User: Here are the two sequences.
Target, a GreA/GreB family elongation factor from Pseudomonadota, possibly only one domain of it: ASAVYFGAWFSVEDEDGSTHDYRIVGADETDAARGWISIDAPFARAALKRRVDDDFEVQTPQGLRRCVITRIEYSEPARAR
Starting binder, an antibody Fv with its heavy and light variable domains: VH: EVQLQQSGAELVKPGASVKLSCTASGFTSNTPYIHWVKQRPEQGLEWIGRILLVSGTTKYDPKFQGKATITADTSSNTAYLQLSSLTSEDTAVYYCARGFALNYWGQGTTLTVSS VL: DIVLTQSQKFMSTSVGDRVSVTCKASQNVKVFLAWYQQKPGQSPKALIYSASNRYSGVPDRFTGSGSGTDFTLTISNVQSEDLAEYFCQQEDDIPYTFGGGTKLEIK

Predicted starting complex, target first:
Amino acid sequence: ASAVYFGAWFSVEDEDGSTHDYRIVGADETDAARGWISIDAPFARAALKRRVDDDFEVQTPQGLRRCVITRIEYSEPARAR
Amino acid sequence: EVQLQQSGAELVKPGASVKLSCTASGFTSNTPYIHWVKQRPEQGLEWIGRILLVSGTTKYDPKFQGKATITADTSSNTAYLQLSSLTSEDTAVYYCARGFALNYWGQGTTLTVSS
Amino acid sequence: DIVLTQSQKFMSTSVGDRVSVTCKASQNVKVFLAWYQQKPGQSPKALIYSASNRYSGVPDRFTGSGSGTDFTLTISNVQSEDLAEYFCQQEDDIPYTFGGGTKLEIK
Repeated sequence: ASAVYFGAWFSVEDEDGSTHDYRIVGADETDAARGWISIDAPFARAALKRRVDDDFEVQTPQGLRRCVITRIEYSEPARAR
Repeated sequence: EVQLQQSGAELVKPGASVKLSCTASGFTSNTPYIHWVKQRPEQGLEWIGRILLVSGTTKYDPKFQGKATITADTSSNTAYLQLSSLTSEDTAVYYCARGFALNYWGQGTTLTVSS
Repeated sequence: DIVLTQSQKFMSTSVGDRVSVTCKASQNVKVFLAWYQQKPGQSPKALIYSASNRYSGVPDRFTGSGSGTDFTLTISNVQSEDLAEYFCQQEDDIPYTFGGGTKLEIK
């Protein structure tokens, strides 16, 4: 299975059951409303090289966040537009 | 309205097999995991295992290896728990739960194994 | 397997009181401990994840605390509807395991 690298679209589920969609982009391409995060951001760095069914932790301003990767794609999903 | 609907109560004989179902509906996102949990009054809650619906990947408590088989049908958002070679020790209420953590629980299925 | 011990099997209290349910893990589980409420005849309901975070819809009188091996669920201003059994569950390592439960009785 593929892993999260630059240009990936990926989905996570947080411990509270919420789900979030992201895309790893360069620093000048970020768009918070669409979930496009910089490859240099702490969340993106924590997700790098992870595969589907991998969980990971990252410290955020709101506290420690733990989530699991549920989907990885390298082509634009319909809902990401 | 969100729901985890479990199949109905089962009364079965020792040595048989049974397949329990759990269907998720009303959730706004795809169900990532379904967990199965066994509850007996004197032994409490025991986690059996989980399935990641998108991939079919499973993990089990080792003590249920060989007893339990978890499968899924992603097109219907349904997970199944098959229990084989049933004995009186398998008499319990079986719950499914949805999420990375066990966030939402189904109503439970009572299984009675009686000779 | 990580063993979770809830040393108090039964607790009795009155409406308006504050009670604390404890859970001790046999090894460090960081903050990855959850609490569940099971009322008689019902399935478990999730209260707390990651030691201290309430799920949506859980009253703020339910407070989780602790880390490592020692965890506490505190119920302030106990209400009659809090009659239930309370379970801790570690989510740090598979197999996930549950505490033996604490039954709360309301006088």
Where does the antibody sit, and what holds it there?

Expert: It sits on a mostly acidic face of the target. Strand residues Glu13, Asp53, Asp55 and Glu57 and loop residues Glu15 and Asp16 supply negative charge, while Arg66, Leu64 and Val68 add a basic and a greasy element. On the heavy chain, Arg50 forms a salt bridge with Asp53, Tyr33 hydrogen-bonds to the same aspartate, and Phe100 in CDR-H3 covers the middle of the site. On the light chain, Lys30 pairs with Glu57, Phe32 lies over Glu57, Leu64 and Arg66, and Glu91 sits uncomfortably near Glu15. Residues are numbered sequentially along each chain. Everything we discuss, structures and binding effects alike, is inferred by computation, not observed in an experiment.

User: Start with CDR-H3. Does heavy Gly99 to Asn improve complementarity at the interface with the target?

Expert: No, predicted binding is essentially unchanged, so the starting design remains the parent. Gly99 only grazes the target's Glu13, whereas Asn99 rests against it. Neighbouring Ala101 also reaches Glu15. In exchange, Phe100 loses its contacts with Glu15 and Cys67, and the Asn103 side chain loses its hydrogen bond to the backbone of Glu15. The likely reading is that these small gains and losses cancel.

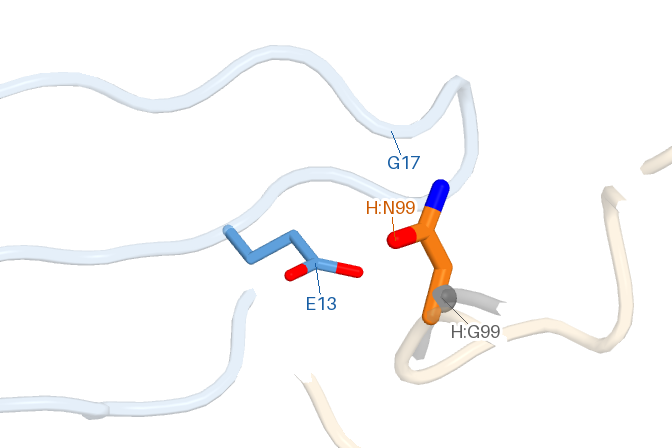
Heavy Gly99 to Asn beside target residues Glu13 and Gly17, with the old side chain in gray, the new one in orange and the target's residues in blue. Only one of the repeated predictions is pictured each time, with dashes for its possible hydrogen bonds; the text goes by what most predictions agree on, which may be fewer bonds.

User: We are deciding which candidates to keep. Should the one with light Phe32 to Ser and light Ser50 to Thr bind worse than the parent?

Expert: Yes, it is predicted to bind worse, and the parent stays as it is. Phe32, in CDR-L1, spreads over the target's Glu57, Leu64 and Arg66; Ser50, in CDR-L2, hydrogen-bonds to Glu15. In the model, neither replacement has a reliably placed contact. Serine is far too small to stand in for a phenyl ring, which probably matters, but the two mutations come together and this candidate can't divide the blame.

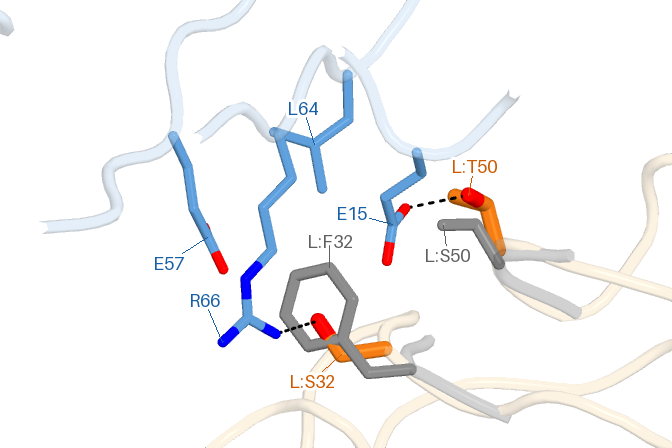
Light Phe32 to Ser and light Ser50 to Thr, with target residues Glu15, Glu57, Leu64 and Arg66.

User: What's the verdict on light Asp92 to Gln, in CDR-L3?

Expert: Indifferent: no real change in predicted binding, and the parent is kept. Asp92 merely grazes the target's Arg66. Gln92 makes two hydrogen bonds to that arginine, one from its backbone and one from its side chain. That looks like progress on paper, yet the prediction doesn't reward it. The contacts alone don't say why.

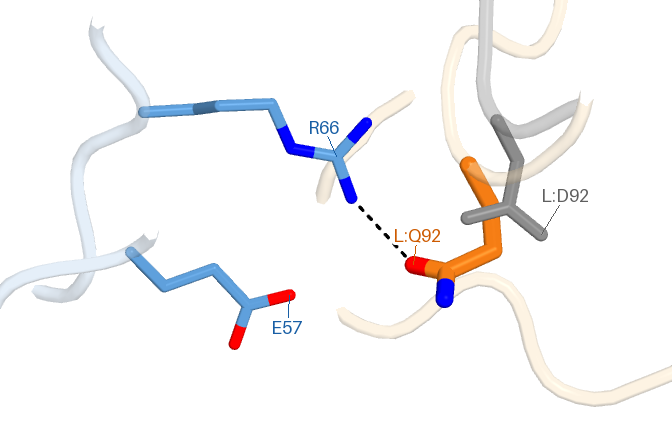
Light Asp92 to Gln, with target residues Glu57 and Arg66.

User: Back to CDR-H3. Does heavy Ala101 to Asn improve the fit?

Expert: No, predicted binding stays about the same, and so does the parent. Ala101 has only a glancing contact with the target's Glu15. The Asn101 side chain forms a hydrogen bond to that residue's backbone. The new bond is modelled clearly enough, but it may do little more than replace hydrogen bonds to water.

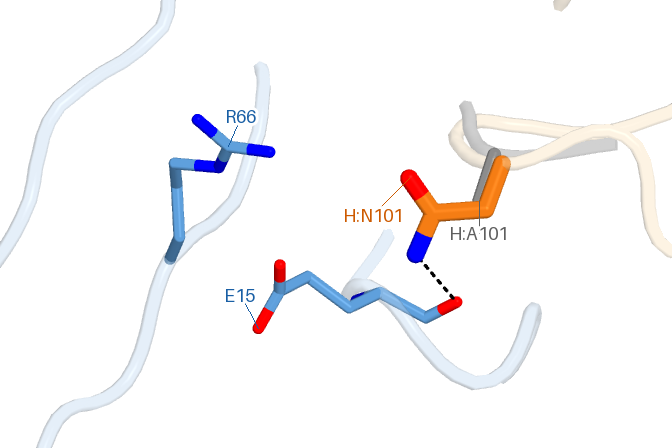
Heavy Ala101 to Asn, with target residues Glu15 and Arg66.

User: Next, a candidate with heavy Pro32 to Tyr in CDR-H1 and heavy Phe100 to Tyr in CDR-H3. Should it bind worse than the parent?

Expert: No, it should bind better, and it becomes the new parent. Tyr100 keeps everything Phe100 has: the backbone hydrogen bond to the target's Glu13 and the broad contact with Glu13, Glu15, Asp55, Arg66, Cys67 and Val68. It adds side-chain hydrogen bonds to Asp55 and Arg66, plausibly because its hydroxyl gives an aromatic ring something polar to offer a charged surface. Tyr32, by contrast, touches Glu13 less than Pro32 does. Elsewhere, heavy Lys59 gains a salt bridge with Asp53. The mutations are tested only as a pair, so the predicted gain belongs to both.

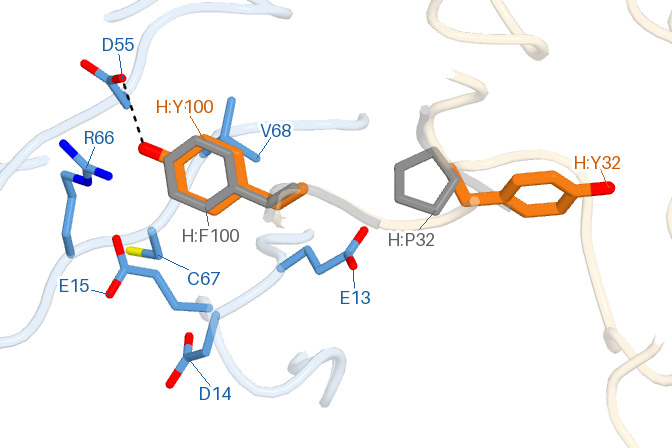
Heavy Pro32 to Tyr and heavy Phe100 to Tyr, with target residues Glu13, Asp14, Glu15, Asp55, Arg66, Cys67 and Val68.

User: On that new parent, what's the verdict on light Phe32 to Met?

Expert: Unfavorable: weaker predicted binding, so the parent stands. Here Phe32 lies against the target's Glu15, Glu57, Leu64 and Arg66, while Met32 keeps only Arg66. This mutation is alone, so the loss is its own. Methionine is greasy but has no ring, which suggests that the broad, flat aromatic face is what counts here. That also fits the weaker prediction for the pair containing Ser32.

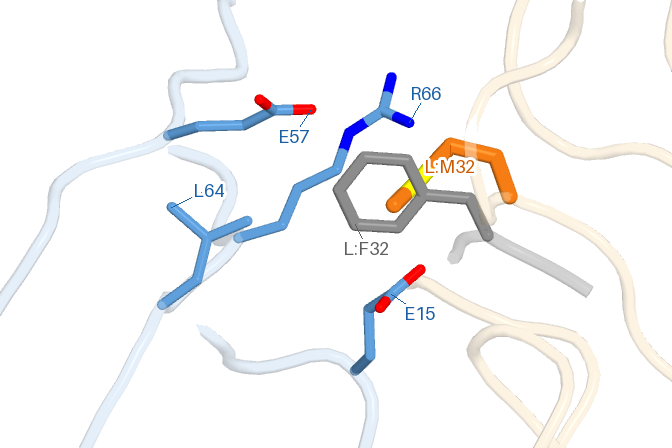
Light Phe32 to Met, with target residues Glu15, Glu57, Leu64 and Arg66.

User: Does heavy Tyr33 to Met, in CDR-H1, improve complementarity?

Expert: No, binding is predicted to worsen, and the parent doesn't change. Tyr33 hydrogen-bonds to the target's Asp53 and lies against both Asp53 and Val68. Met33 holds on to Val68 only. Heavy Thr57 picks up a hydrogen bond to Asp53, but Lys59 loses its salt bridge there and Tyr100 no longer rests against Glu13. The probable reason is that methionine has no hydroxyl with which to satisfy the aspartate.

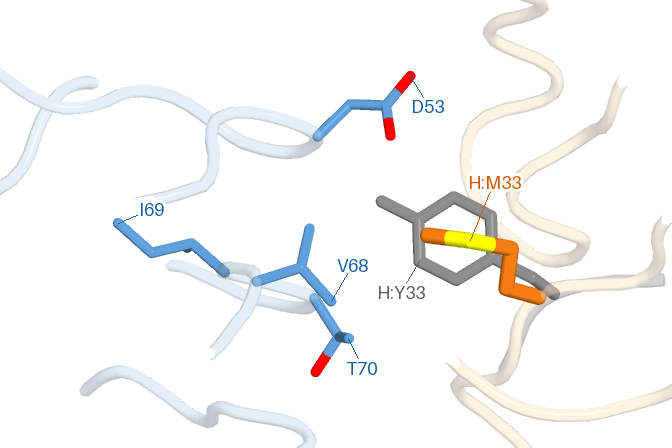
Heavy Tyr33 to Met, with target residues Asp53, Val68, Ile69 and Thr70.

User: Now a candidate with heavy Leu52 to Gln, in CDR-H2, and heavy Tyr100 to Glu. Is it expected to do worse than the parent?

Expert: Yes, far worse by prediction, and the parent is retained. Leu52 lies against the target's Thr70, and Tyr100 is the central residue of the site. Neither Gln52 nor Glu100 has a dependable contact in the model, so Tyr100's whole network with Glu13, Glu15, Asp55 and their neighbours disappears. Placing a negative charge among so many acids is a likely source of trouble, although the share due to Gln52 remains unknown.

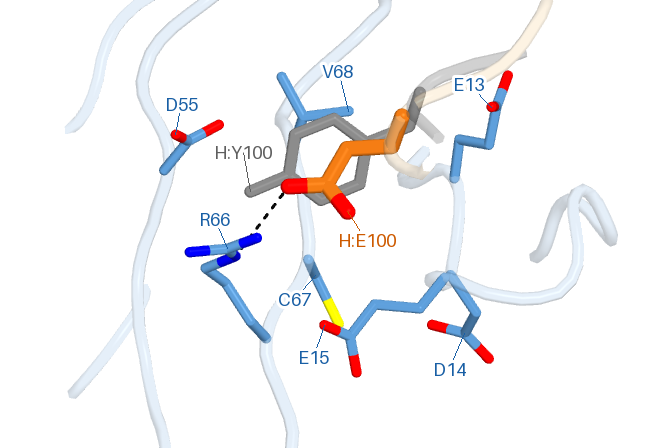
Heavy Tyr100 to Glu, with target residues Glu13, Asp14, Glu15, Asp55, Arg66, Cys67 and Val68.

User: What's the binding verdict on light Glu91 to Tyr, in CDR-L3?

Expert: Favorable: much stronger predicted binding, and this candidate becomes the parent. Glu91 holds its negative charge close to the target's Glu15. Tyr91 instead hydrogen-bonds to Glu15 and rests against it, while its backbone keeps the hydrogen bond to Arg66. The heavy Arg98 side chain also gains a hydrogen bond to the backbone of Gly17, and heavy Tyr100 reaches Asp14. The costs are Tyr100's contact with Cys67 and light Ser50's hydrogen bond to Glu15. As this is a single mutation, the effect is its own, and the simplest explanation is that a repulsion has been replaced by an attraction.

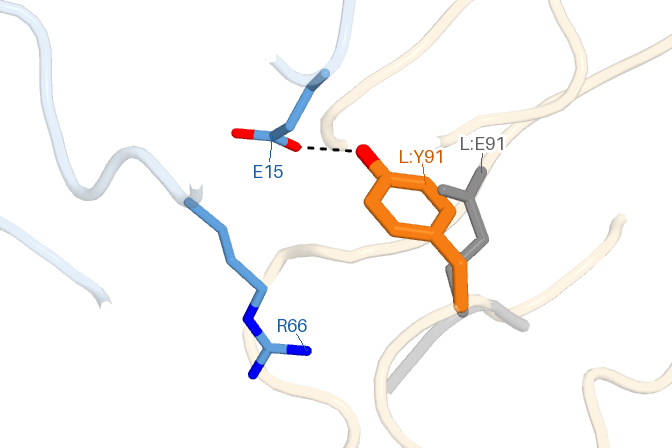
Light Glu91 to Tyr, with target residues Glu15 and Arg66.

User: Then does combining heavy Tyr33 to Phe with light Tyr91 to Asn improve the interface?

Expert: No, predicted binding gets worse, and the parent with Tyr91 is kept. Phe33 still touches the target's Val68 but loses the hydrogen bond to Asp53. Asn91 hydrogen-bonds to Glu15 and Arg66, yet it no longer rests against Glu15. Further out, the Lys59 salt bridge with Asp53 and the Arg98 bond to Gly17 both vanish. One side loses a hydroxyl and the other a ring, and either could plausibly hurt; the pair doesn't show which matters more.

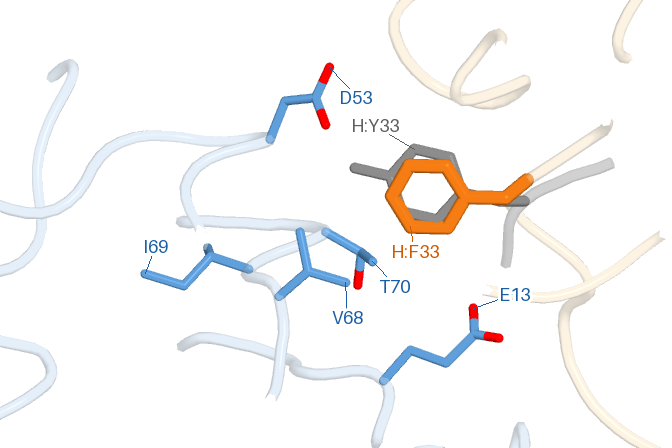
Heavy Tyr33 to Phe, with target residues Glu13, Asp53, Val68, Ile69 and Thr70.

User: A larger set: heavy Leu52 to Ile, heavy Tyr100 to Lys, light Lys30 to Arg and light Asp92 to Glu. Should this candidate bind worse than the parent?

Expert: Yes, far worse by prediction, so the parent remains. Lys100 forms a salt bridge with the target's Asp55 but sits near the like-charged Arg66, and it gives up Tyr100's contacts with Glu13, Asp14, Glu15 and Val68. Ile52 moves from Thr70 to Asp53. Arg30 keeps the salt bridge with Glu57 but not the contact with Leu64, and Glu92 still pairs with Arg66. Meanwhile, heavy Tyr33 and Lys59 lose their bonds to Asp53. The loss of the ring at 100 is a reasonable suspect, but four mutations at once prove nothing about any one of them.

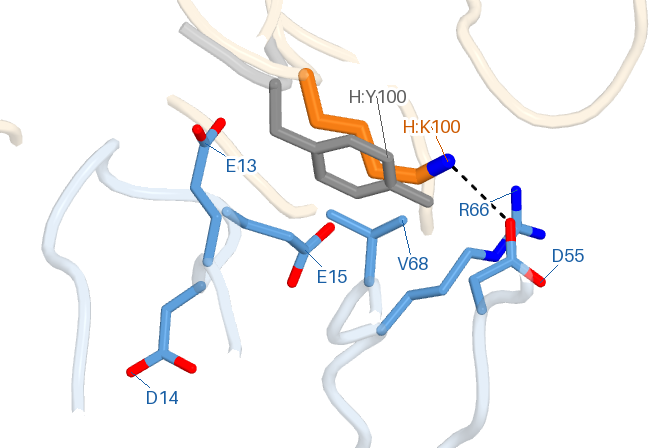
Heavy Tyr100 to Lys, with target residues Glu13, Asp14, Glu15, Asp55, Arg66 and Val68.

User: What's the verdict on heavy Thr31 to Tyr, in CDR-H1, together with light Asp92 to Arg?

Expert: Indifferent: predicted binding is about the same, and the parent stays. Tyr31 rests against the target's Thr70 and Arg71, which Thr31 only brushes. Arg92 keeps its backbone hydrogen bond to Arg66 but turns a salt bridge with that residue into a clash of like charges. Heavy Arg50 gains a salt bridge with Asp55. A gain at one end may be offsetting a loss at the other, but the pair can't confirm that.

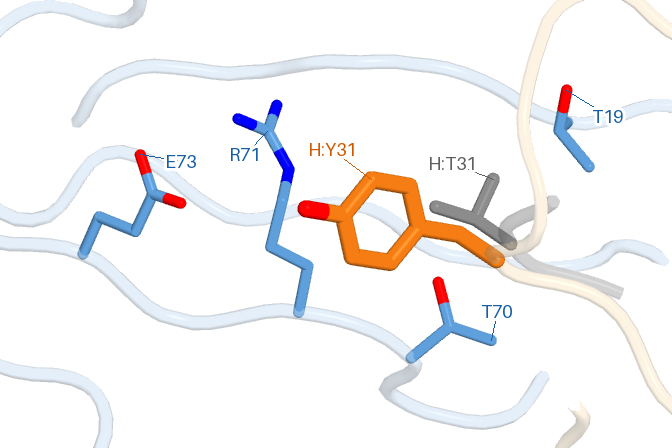
Heavy Thr31 to Tyr, with target residues Thr19, Thr70, Arg71 and Glu73.

User: Does heavy Val54 to Glu, in CDR-H2, improve complementarity?

Expert: No, there is no real change in predicted binding, and the parent is kept. Val54 just grazes the target's Thr70, while Glu54 forms a salt bridge with Arg71. The charges match, but the cost of stripping water from both partners may use up most of the benefit.

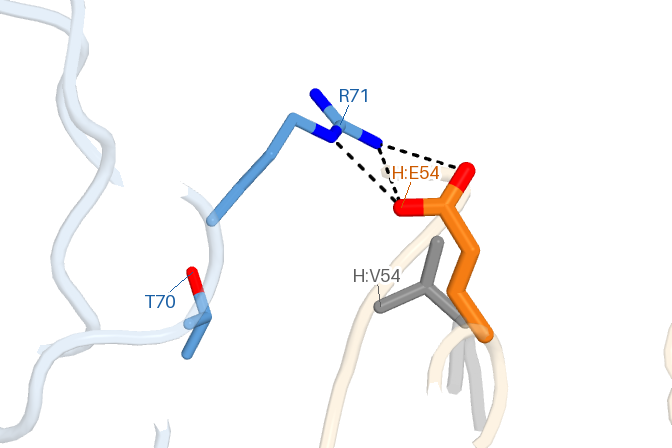
Heavy Val54 to Glu, with target residues Thr70 and Arg71.

User: Consider heavy Gly99 to Ile with light Asp92 to Glu. Is that candidate expected to be worse than the parent?

Expert: Yes, far worse by prediction, and the parent doesn't move. Glu92 preserves every contact of Asp92, including the salt bridge with the target's Arg66. Ile99 finds no lasting contact of its own, and neighbouring Tyr100 no longer rests against Glu13. Two hydrogen bonds appear elsewhere, from the heavy Tyr33 backbone to Glu13 and from light Ser50 to Glu15. Suspicion falls on the bulky side chain replacing glycine, but the mutations aren't separated here.

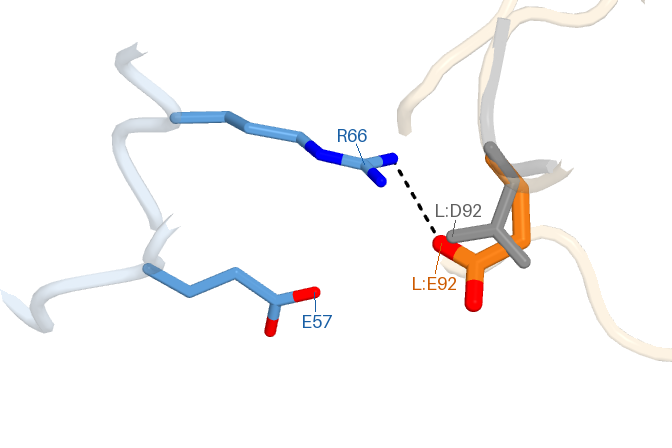
Light Asp92 to Glu, with target residues Glu57 and Arg66.

User: And light Asp92 to His by itself: what's the verdict?

Expert: Indifferent again: no real predicted change, and the same parent. His92 gives up the salt bridge with the target's Arg66 but also removes a negative charge from near Glu57. The backbone hydrogen bond to Arg66 survives. Relief from one acid may balance the lost pairing, which would make the side chain at 92 fairly unimportant.

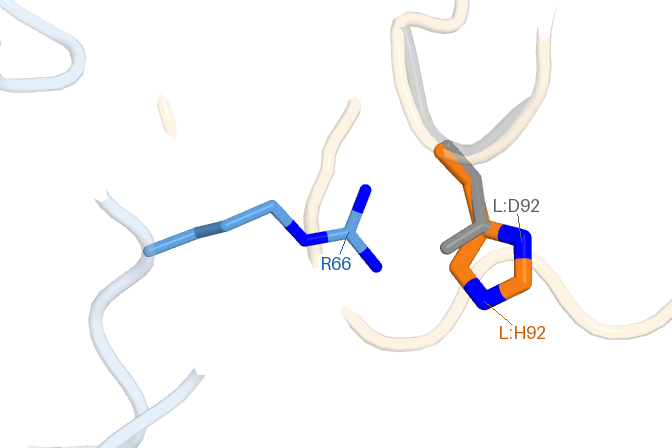
Light Asp92 to His, with target residue Arg66.

User: Does heavy Gly99 to Lys improve the fit?

Expert: No, predicted binding becomes far worse, and the parent holds. That is surprising from the contacts: the Lys99 side chain hydrogen-bonds to the backbone of the target's Gly17 and lies against that residue, Arg50 gains a salt bridge with Asp55, and no contact is listed as lost. The contacts therefore don't explain the result. One possibility is that a long side chain strains the loop where glycine, or the smaller asparagine in an earlier parent, is tolerated.

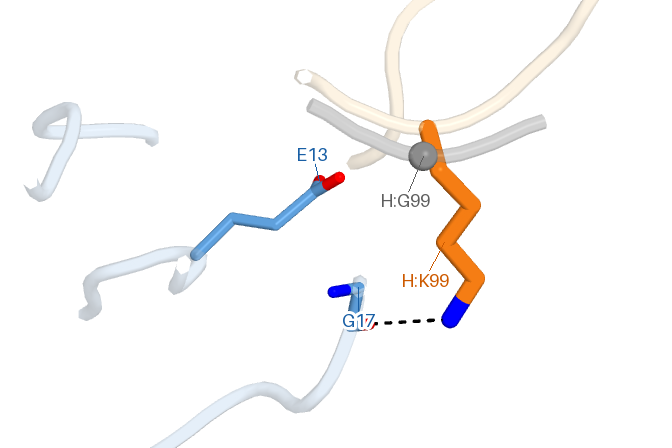
Heavy Gly99 to Lys, with target residues Glu13 and Gly17.

User: We also have light Tyr55 to Phe, in CDR-L2, with light Tyr91 to Pro. Worse than the parent?

Expert: Yes, it is predicted to be far worse, and the parent is unchanged. Phe55 still rests against the target's Asp16, just as Tyr55 does. Pro91 loses both the hydrogen bond and the contact with Glu15, along with the backbone hydrogen bond to Arg66. Heavy Tyr100 also loses its bond to Asp55. Proline has neither an aromatic ring nor a polar side chain, so position 91 is the likelier culprit, though the pair leaves some doubt.

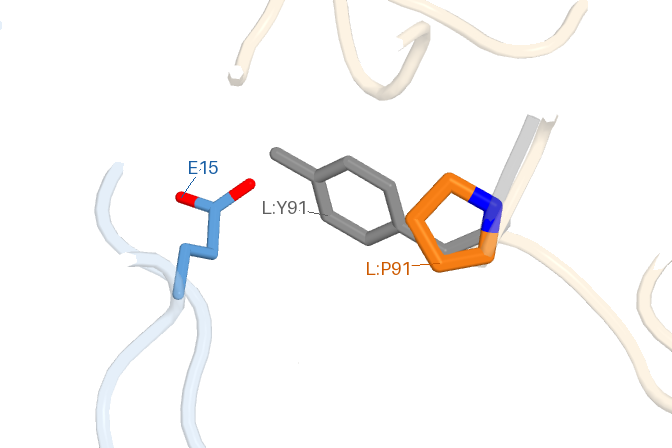
Light Tyr91 to Pro, with target residue Glu15.

User: What's the verdict on heavy Ser29 to Arg, Asn30 to Thr and Thr31 to Asn, all in CDR-H1, plus heavy Val54 to Glu?

Expert: Favorable: stronger predicted binding, and this candidate becomes the parent. Ser29 has no lasting contact, but Arg29 forms a salt bridge with the target's Asp21, hydrogen-bonds to the backbone of Arg81 and rests against Thr19 and Arg81, despite lying near the like-charged Arg71. Asn31 hydrogen-bonds to Thr70 and touches Arg71. Thr30 contributes little, and Glu54 again pairs with Arg71. Since Glu54 alone changes nothing in the previous parent, the gain probably depends on the CDR-H1 mutations, alone or in combination with it. A new charge pair at the edge of the site is a plausible contributor.

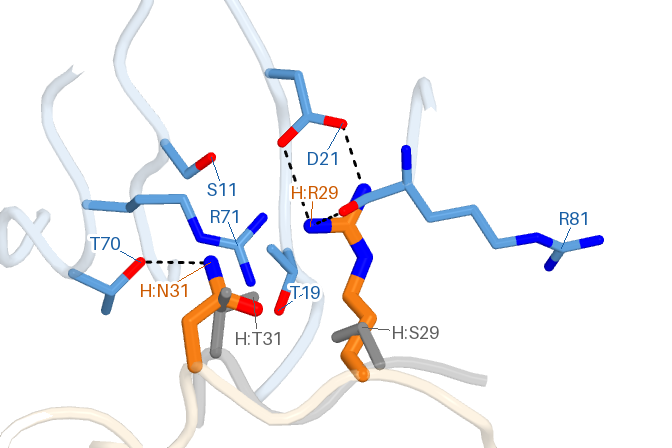
Heavy Ser29 to Arg and heavy Thr31 to Asn, with target residues Ser11, Thr19, Asp21, Thr70, Arg71 and Arg81.

User: Which design is the overall best, and what does this target want from a binder?

Expert: The best is that last parent, predicted to bind far better than the starting antibody.
Final binder, heavy and light variable domains: VH: EVQLQQSGAELVKPGASVKLSCTASGFTRTNYYIHWVKQRPEQGLEWIGRILLESGTTKYDPKFQGKATITADTSSNTAYLQLSSLTSEDTAVYYCARGYALNYWGQGTTLTVSS VL: DIVLTQSQKFMSTSVGDRVSVTCKASQNVKVFLAWYQQKPGQSPKALIYSASNRYSGVPDRFTGSGSGTDFTLTISNVQSEDLAEYFCQQYDDIPYTFGGGTKLEIK

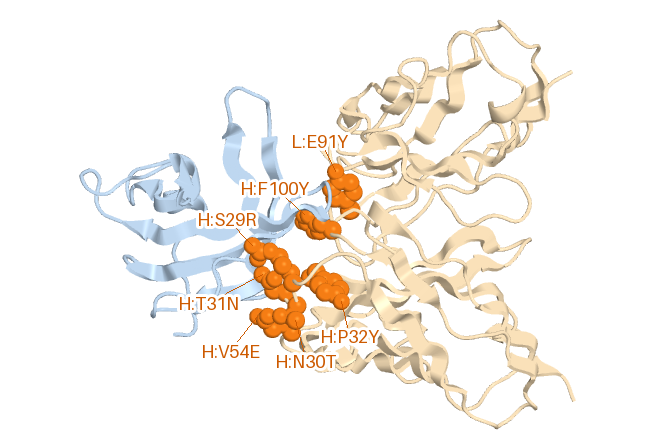
The whole final complex, with the target in pale blue, the binder in pale orange and the side chains that differ from the start as orange spheres.

The predictions favor aromatic residues that can also hydrogen-bond, set against the target's acidic centre. Light Tyr91 is the clearest case: it answers Glu15, where a glutamate repels. Heavy Tyr100 spans Asp14, Glu15, Asp55 and Arg66; glutamate and lysine there appear only in much weaker combinations. Heavy Tyr33 should keep both its ring and its hydroxyl for Val68 and Asp53, and light Phe32 needs its full aromatic face over Leu64 and Arg66.

Around that core, positive charge suits the acids: heavy Arg50 and Lys59 at Asp53, light Lys30 at Glu57 and, with less certainty because it arrives in a group, heavy Arg29 at Asp21. Heavy Asn31 and Glu54 suit the Thr70 and Arg71 edge, but Glu54 brings no predicted gain alone. Light position 92 is tolerant: glutamine or histidine changes little.

What to avoid is negative charge facing Glu15, the loss of aromatic rings at the centre, and a large side chain at heavy 99, where lysine alone is predicted to be very costly. A new contact isn't enough by itself, as several candidates gain hydrogen bonds or salt bridges without any predicted improvement.